# Redesigning a minibinder against pyrrolidone-carboxylate peptidase

The target is pyrrolidone-carboxylate peptidase from Bacillota.

Target sequence: MKVLVTGFQPFGTDTMNPAYEAVKLLPNEIAGAEVVKIEIPVVYYKGANIIEEAIEREKPDIVISVGQAGGRAAMTVERVAINLAECPNFADNEGNTPDGRRIQEDGKDAYFATVPVKAMVKNMHDHGIPSAISYSAGTYVCNDVMYNLLYILDKKYPGVKGGFIHVPFDTKQAIGRPITTPSMPIGTIAEALRCCVEAAVENKDDVVIECGTTH

Starting binder: SDDILDFLRERNGRLTEDEVVELIRRVYREFGGDDDDALYVFADPDSDEFYFYFNGNQYIFYFDDEDQ

Computed backbone of the complex, before any changes:
């Protein structure tokens, strides 16, 4: 079994992105599955294009993208990505500022994650890590990557499971921000991601077994 | 907003996942582009509750069971 895990390059003037820094700390094998790690750009469409190239090369069973949602105090596993790019006041790393554009004209209004989001959150809780399911991935580059990933999997790779995880600020990023800014140490973020990959690997076949025998 | 409140009232605070997506799309369309608008929608795996946070207000709603 093979899991592809992606993290974003730094946003704007940042010198690092804790999403990819935490991904780099993951073991190369989790629950008997090989873990392949790639970095993706903070640019609409381009992150998903790189992911598709990696899917063709690596033939993974599971794809999990990781991005940052500053201001959240907990790890969040995204349940849904919506067909909307809307962030007129904050550009991606190539200056794009979409204002209400559909991501894929022929795509569904939304795609749901096909990874076991409940099991992922529960495994993080079992390891003492605050986490929740999120329905609010936003309308910026993170949602764009998640939407396009699930769109590509639905159209071309129906056996591959896909999902997205948002991480909080790491502790270094909170320095110089308001004192109430929530953060999580990078080592804890990496352990949370390990718990998510473990849960995804251990629960992958449940969907296949249940297909065609229940609603 | 009256449209969002009417959407929720018509459903008696119980939404399918597709209706949660439509709620989120309506909120983004009505209040998107305002940097002060923070929308968070979270759920706990052990509950059918979900928490809708908007502009510092918290609302609790429930998932409707579509599998029945």
């Amino acid at each position: 079994m093979k899991v592809l895990v992606t993290g974003f390059q730094p946003f704007g003037t940042d010198t690092m992105n804790p999403a990819y820094e935490a991904v780099k700390l993951l073991p190369n094998e989790i629950a008997g599955a090989e873990v392949v790690k790639i970095e993706i750009p903070v640019v609409y469409y381009k992150g998903a294009n790189i992911i598709e190239e990696a899917i063709e090369r690596e033939k993974p069973d599971i794809v999990i993208s990781v991005g940052q949602a500053g201001g959240r105090a907990a790890m969040t596993v995204e349940r849904v990505a919506i067909n909307l790019a809307e962030c007129p006041n904050f550009a991606d790393n190539e200056g794009n500022t979409p204002d209400g554009r559909r991501i894929q004209e022929d795509g569904k209004d939304a795609y749901f994650a096909t990874v076991p989001v409940k099991a992922m959150v529960k495994n993080m809780h079992d390891h003492g890590i605050p986490s929740a399911i999120s329905y609010s991935a936003g309308t910026y580059v993170c949602n764009d990557v998640m939407y396009n990933l699930l769109y590509i999997l639905d159209k071309k790779y129906p056996g591959v499971k896909g999902g997205f995880i948002h991480v909080p600020f790491d502790t270094k990023q909170a320095i110089g921000r308001p004192i109430t800014t929530p953060s999580m140490p990078i080592g804890t973020i990496a352990e949370a991601l390990r718990c998510c990959v473990e849960a995804a690997v251990e629960n992958k076949d449940d969907v296949v077994i249940e297909c065609g025998t229940t609603h | 907003s009256d449209d969002i409140l009417d959407f929720l009232r018509e459903r008696n605070g119980r939404l399918t996942e597709d209706e949660v997506v439509e709620l989120i799309r309506r909120v983004y369309r009505e209040f998107g582009g305002d940097d002060d608008d923070a929308l968070y929608v979270f759920a706990d795996p052990d509950s059918d509750e979900f928490y809708f946070y908007f502009n510092g207000n918290q609302y609790i709603f429930y998932f409707d069971d579509e599998d029945q």

Every structure and binding outcome here is computed rather than measured.

## Step 1: V21A

V21, in the binder's second helix, rests against the target's V80 and F112. Replacing it with alanine leaves predicted binding about as it is, so the starting design remains the reference.

Alanine only grazes those residues and the target's I82 and A110, which suggests that valine's extra bulk contributes little in this design.

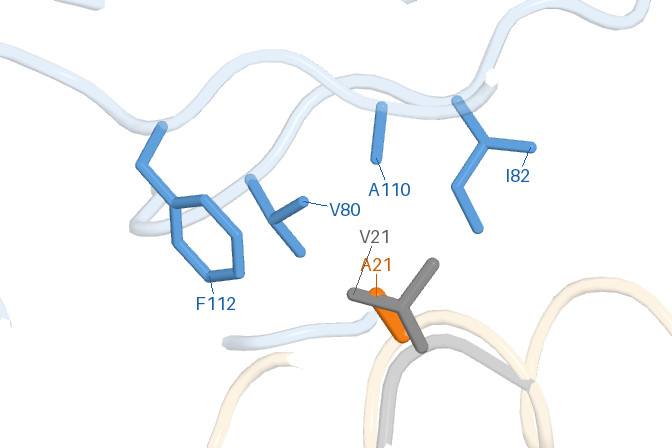
V21A beside target V80, I82, A110 and F112, with the old side chain gray, the new one orange and target residues blue. Here and below, any dashes link polar atoms that lie close in one sampled model; some don't hold up in repeat predictions, and the text doesn't count them.

## Step 2: D35N and P45I

Both replacements fall in binder loops. D35 has no lasting target contact, while P45 lies against the target's K118, V121, K122 and I133. The expected effect on affinity is beneficial, and the pair becomes the new reference.

I45 keeps proline's partners and adds the target's H125 and I209, while N35 stays unengaged. Elsewhere, binder R14, D34 and E49 gain hydrogen bonds, and D46 loses its salt bridge to target K122. Fuller packing by isoleucine is a plausible explanation, though neither replacement is tested alone.

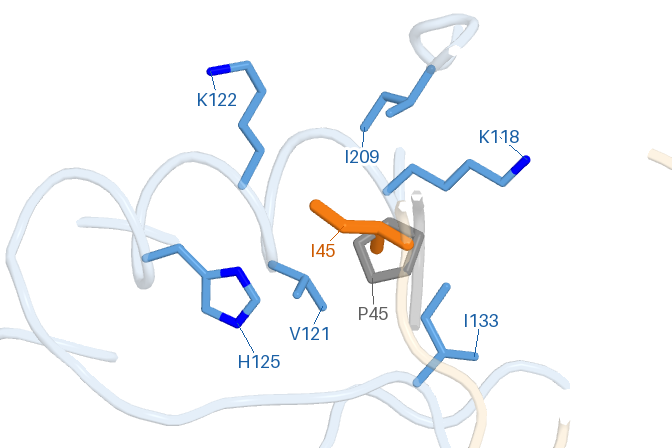
P45I among target K118, V121, K122, H125, I133 and I209.

## Step 3: F63V

The binder's loop residue F63 leans on the target's Y135. In the F63V variant, the binder's predicted hold is weaker, so phenylalanine stays.

Valine makes no steady contact, and although binder F50 now meets that tyrosine, the hydrogen bonds from R14 and D34 disappear. Valine is probably too short to reach the target from this loop.

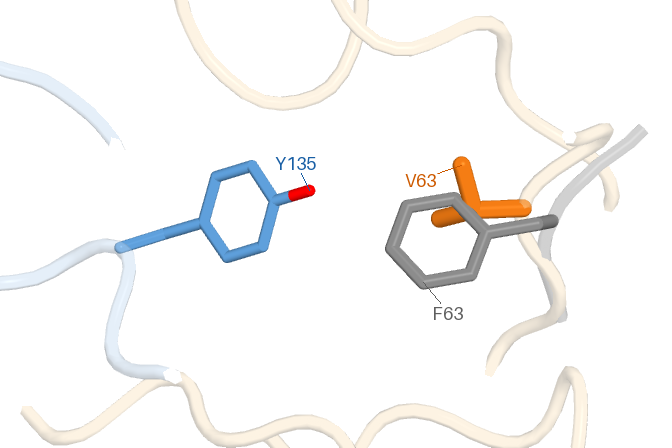
F63V next to target Y135.

## Step 4: A43L

A43, in the binder's first strand, forms a backbone hydrogen bond with the target's I133. Relative to the reference, A43L makes the modelled interaction stronger, and it is carried forward.

Leucine preserves the bond and lays its side chain against target I133 and Y135, with binder F50 also touching Y135. Burying nonpolar surface beside the paired strands seems to outweigh the loss of contacts elsewhere, including the hydrogen bonds from binder R14 and D34.

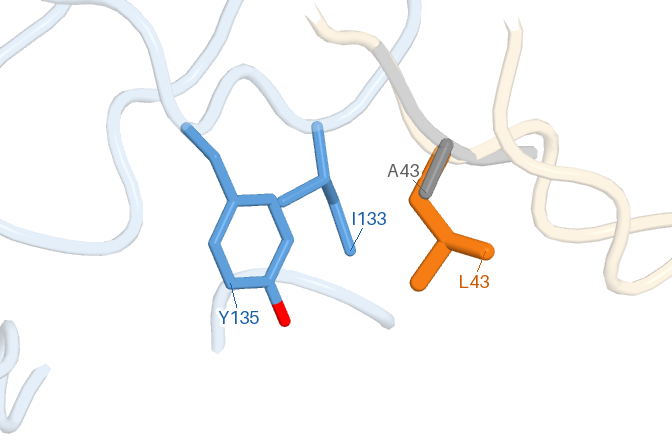
A43L with target I133 and Y135.

## Step 5: E17D and V21A

E17, in the binder's second helix, forms a salt bridge with the target's R79, touches F112 and Y135, and hydrogen-bonds to Y135. A turn away, V21 contacts target V80 and F112. When E17D and V21A are introduced, the complex is predicted to be far weaker, and both are dropped.

The binder can no longer be placed reliably. Since V21A is tolerated in the starting design, the shorter acid is a suspect, but trimming both neighbours together may be what matters.

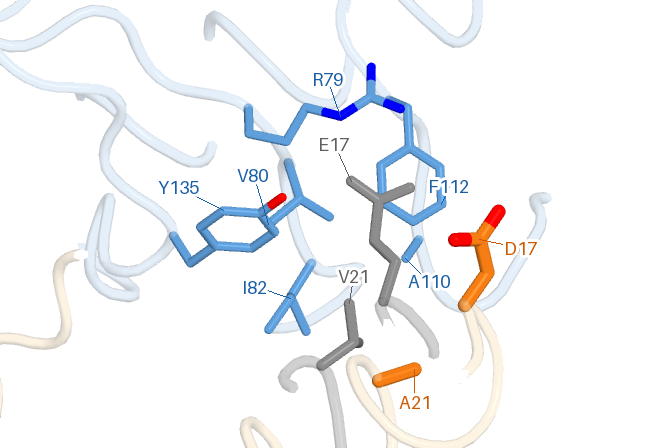
E17D and V21A, laid onto the earlier design's pose, with target R79, V80, I82, A110, F112 and Y135.

## Step 6: E17A and V41I

This step changes the binder's E17, partner of target R79, along with strand residue V41, which touches target Y135 and makes backbone hydrogen bonds to Y135 and S136. The predicted interface is much worse than that of the reference, which stands.

No dependable binding mode emerges. Alanine cannot supply glutamate's polar contacts, and isoleucine might crowd the strand pairing, but their effects cannot be separated.

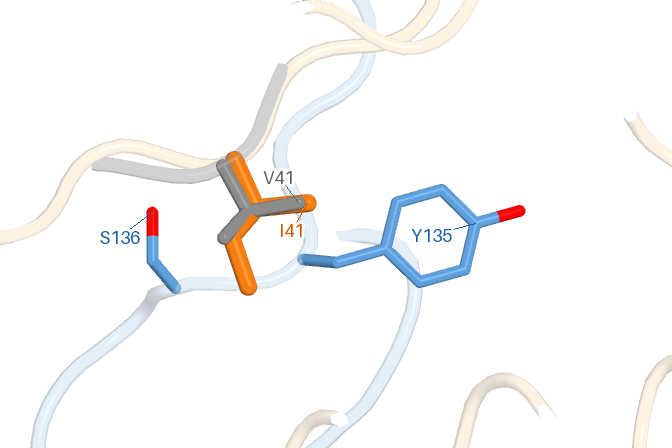
V41I beside target Y135 and S136.

## Step 7: L43K

The binder's L43 covers the target's I133 and Y135. What L43K does to predicted binding is weaken it sharply, so leucine remains.

Lysine keeps the backbone hydrogen bond but loses the side-chain packing. Together with step 4, this suggests that the site rewards nonpolar bulk and accommodates a charge poorly.

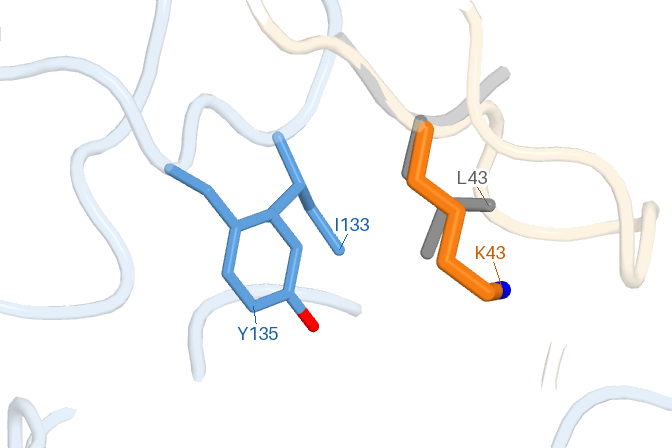
L43K with target I133 and Y135.

## Step 8: I45F

The binder's I45 nestles between the target's I133 and its helix residues K118, V121, K122 and H125. The computed effect of I45F on affinity is strongly detrimental, and isoleucine is retained.

With the binder's position now uncertain, there are no new contacts to inspect. A rigid aromatic ring may simply be too large for this space.

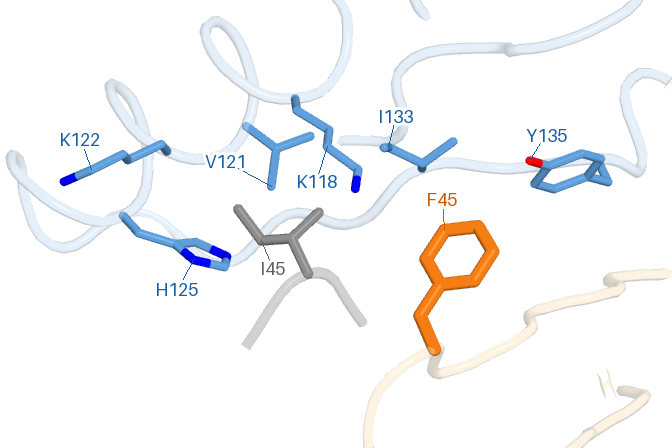
I45F, laid onto the earlier design's pose, with target K118, V121, K122, H125, I133 and Y135.

## Step 9: E17I

Here the binder's E17, which engages target R79, F112 and Y135, is replaced alone. In the E17I variant, the binder's hold is expected to be far weaker, so the reference is unchanged.

The prediction yields no trustworthy arrangement. Isoleucine offers nonpolar surface but neither a salt bridge nor a side-chain hydrogen bond, so glutamate's carboxylate appears important.

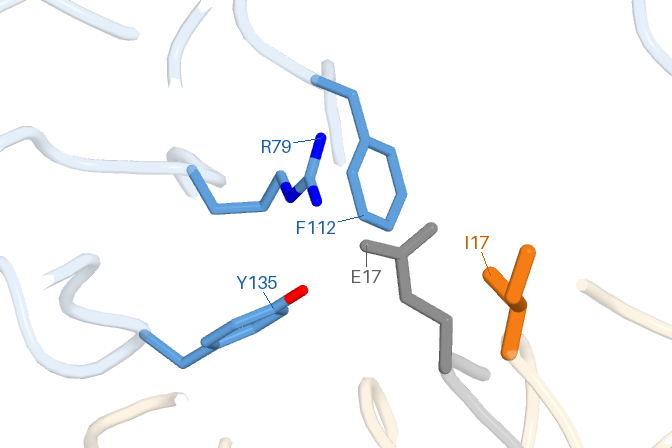
E17I near target R79, F112 and Y135.

## Step 10: D34L and V41S

In the reference, binder loop residue D34 touches the target's C87, and V41 rests on target Y135. Relative to that design, D34L with V41S makes the predicted interaction weaker, and neither is kept.

L34 finds no steady partner. S41 retains the backbone bonds and adds a hydrogen bond to target S136, but stops packing against Y135, while binder F42 trades its usual partners for target A132. The new polar bond may not repay the lost packing, although D34L could share the blame.

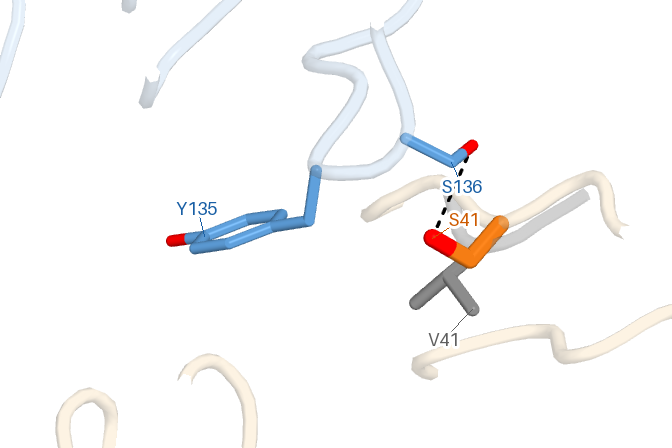
V41S beside target Y135 and S136.

## Step 11: Y28N

Y28, in the binder's second helix, lies against the target's G138 and T139 and hydrogen-bonds to the G138 backbone. When Y28N is introduced, the modelled complex is much weaker, so tyrosine stays.

The variant has no convincing placement. Asparagine can form hydrogen bonds too, but probably lacks the reach and broad face needed at this target loop.

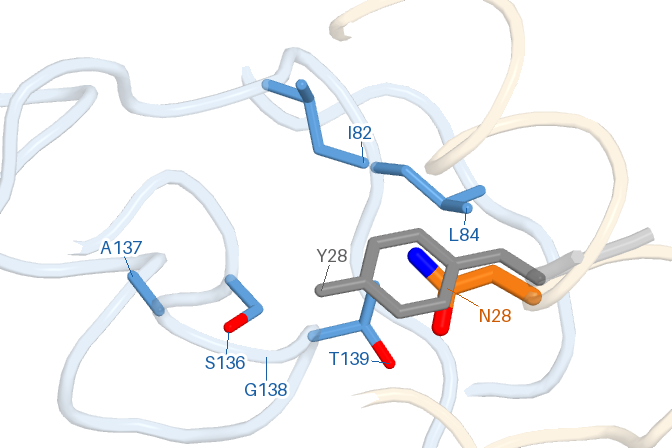
Y28N with target I82, L84, S136, A137, G138 and T139.

## Step 12: D46E

The binder's loop residue D46 only brushes the target's H125. With D46E, the predicted interface is better than that of the reference, and this variant takes its place.

Glutamate both packs against the histidine and hydrogen-bonds to it, and binder F63 gains contact with target I209. The extra methylene likely brings the same acidic group within useful range.

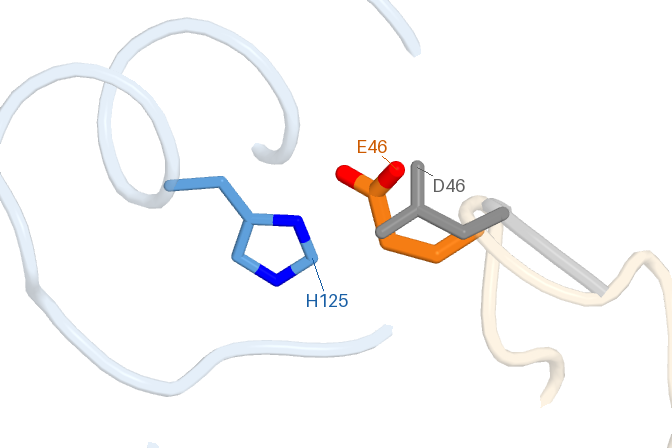
D46E next to target H125.

## Step 13: V21M and I45V

The binder's V21 touches target V80 and F112, while I45 sits against target I133 and the helix carrying H125. Together, V21M and I45V greatly weaken predicted binding, and both are discarded.

Methionine keeps the same partners, but V45 no longer reaches target H125, and binder R25 loses target I82 and its salt bridge to D109. An underfilled site at 45, crowding at 21, or both could be responsible.

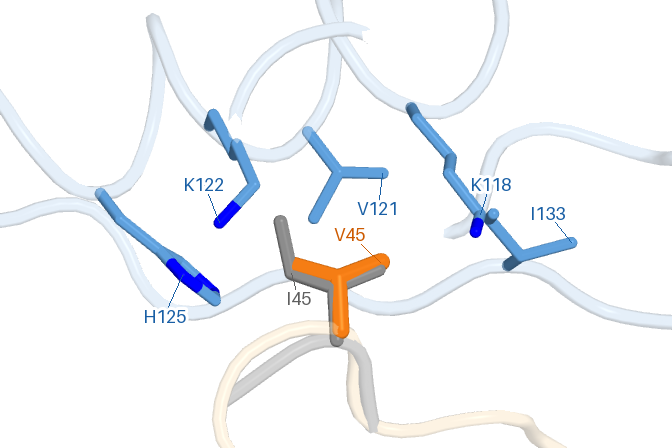
I45V among target K118, V121, K122, H125 and I133.

## Step 14: E17D and R25L

Both binder helix residues form salt bridges: E17 with target R79, and R25 with target D109. R25 also touches target I82. The expected effect of E17D with R25L on affinity is detrimental, so the reference holds.

D17 keeps its links to target R79, F112 and Y135 but loses C211. L25 retains only I82, and binder Y28 lets go of target G138. Aspartate can therefore make the main contacts in this variant, and the cost may come from its shorter reach, the missing D109 bridge, or both.

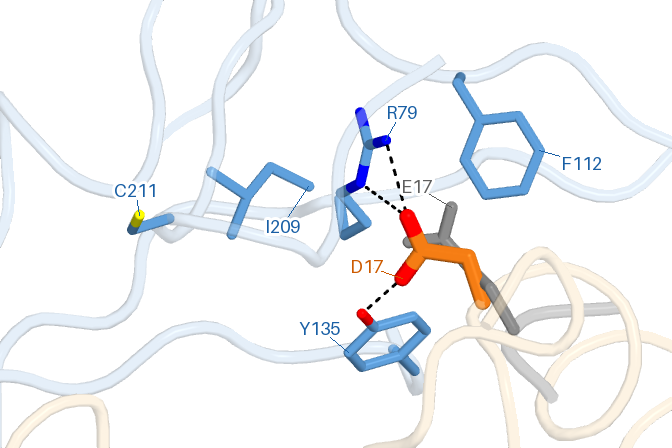
E17D with target R79, F112, Y135, I209 and C211.

## Step 15: F42L

F42, in the binder's first strand, lies across the target's R72, T76 and S134. In the F42L variant, the binder's computed hold is essentially unchanged, and the reference keeps phenylalanine.

Leucine still meets T76 and S134 but misses R72, suggesting that the aromatic ring is dispensable here.

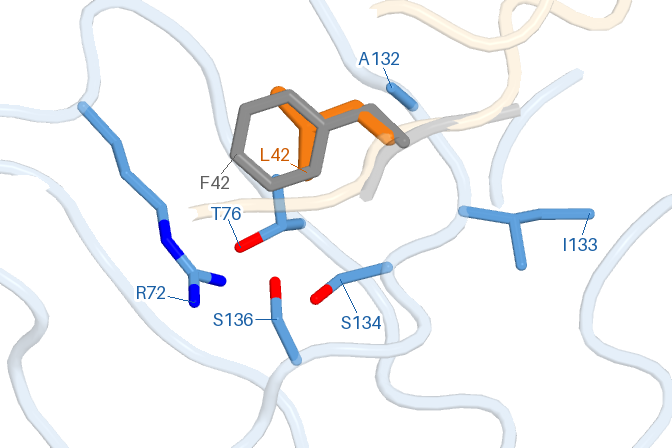
F42L with target R72, T76, A132, I133, S134 and S136.

## Step 16: E17L and F63Y

The binder's E17 bonds to target R79 and Y135, and F63 now rests on target I209 and C211. Relative to the reference, E17L with F63Y makes the predicted interaction far weaker, and the pair is set aside.

No reliable complex is modelled. Losing the carboxylate is the likely cause, as with E17I, though the effect of tyrosine's added hydroxyl is unknown.

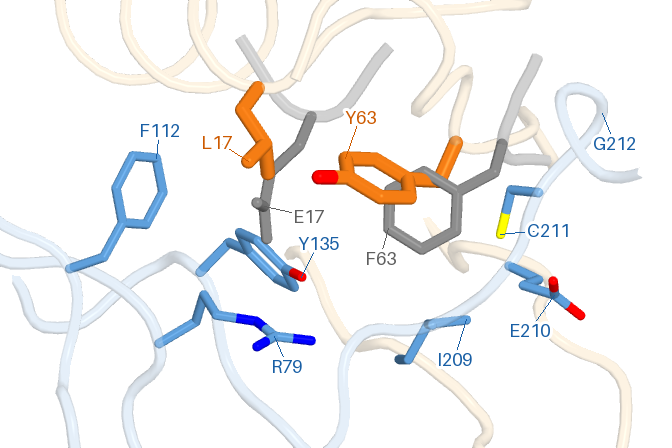
E17L and F63Y with target R79, F112, Y135, I209, E210, C211 and G212.

## Step 17: V20I

V20, in the binder's second helix, touches the target's Y135. When V20I is introduced, the complex is predicted to be about as tight as before, so valine stays.

Isoleucine keeps that contact, while binder I24 gains target I82 and binder R25 loses its salt bridge to target D109. There seems to be room for the extra carbon, but no net benefit.

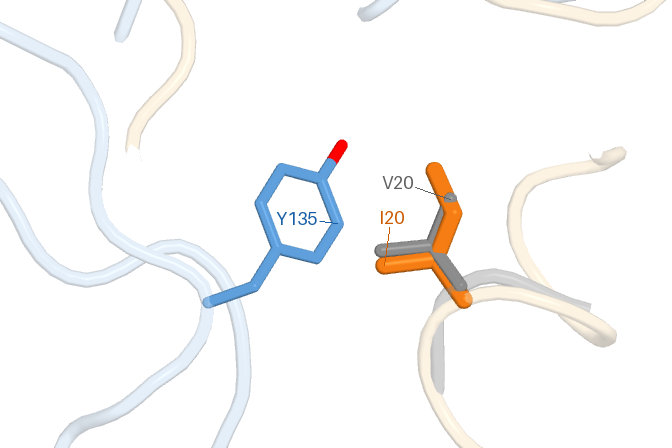
V20I beside target Y135.

## The design with D35N, A43L, P45I and D46E

The best design is the reference set in step 12. It is predicted to bind far better than the starting binder, with a confidently modelled interface.

Final binder: SDDILDFLRERNGRLTEDEVVELIRRVYREFGGDNDDALYVFLDIESDEFYFYFNGNQYIFYFDDEDQ

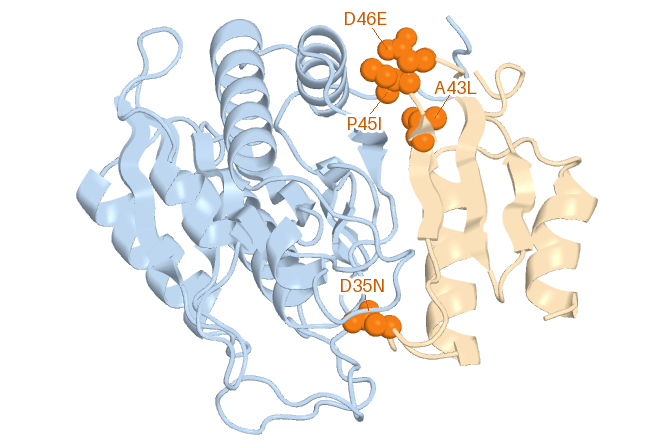
The whole final complex, with the target pale blue, the binder pale orange and the side chains that differ from the start as orange spheres.

## What this target wants from a binder

The predictions favor a binder strand, through positions 41 to 43, that pairs with the target's backbone from I133 to S136 and adds nonpolar packing. Leucine at 43 outperforms alanine and especially lysine. Position 42 accepts phenylalanine or leucine, and valine is the safest choice at 41, although its alternatives appear only in pairs.

In the binder's loops, the predictions favor isoleucine at 45, against the target's helix, and glutamate at 46, long enough to reach target H125. Phenylalanine beats valine at 63. N35 comes along without evidence of a contribution of its own.

On the binder's helix, the favored anchors are E17, facing target R79 and Y135, and Y28, reaching target G138. Small nonpolar changes such as V20I or V21A are tolerated singly.

The clearest predicted things to avoid are removing the acid at binder position 17, shrinking Y28 to asparagine, putting lysine at 43 and placing a bulky ring at 45.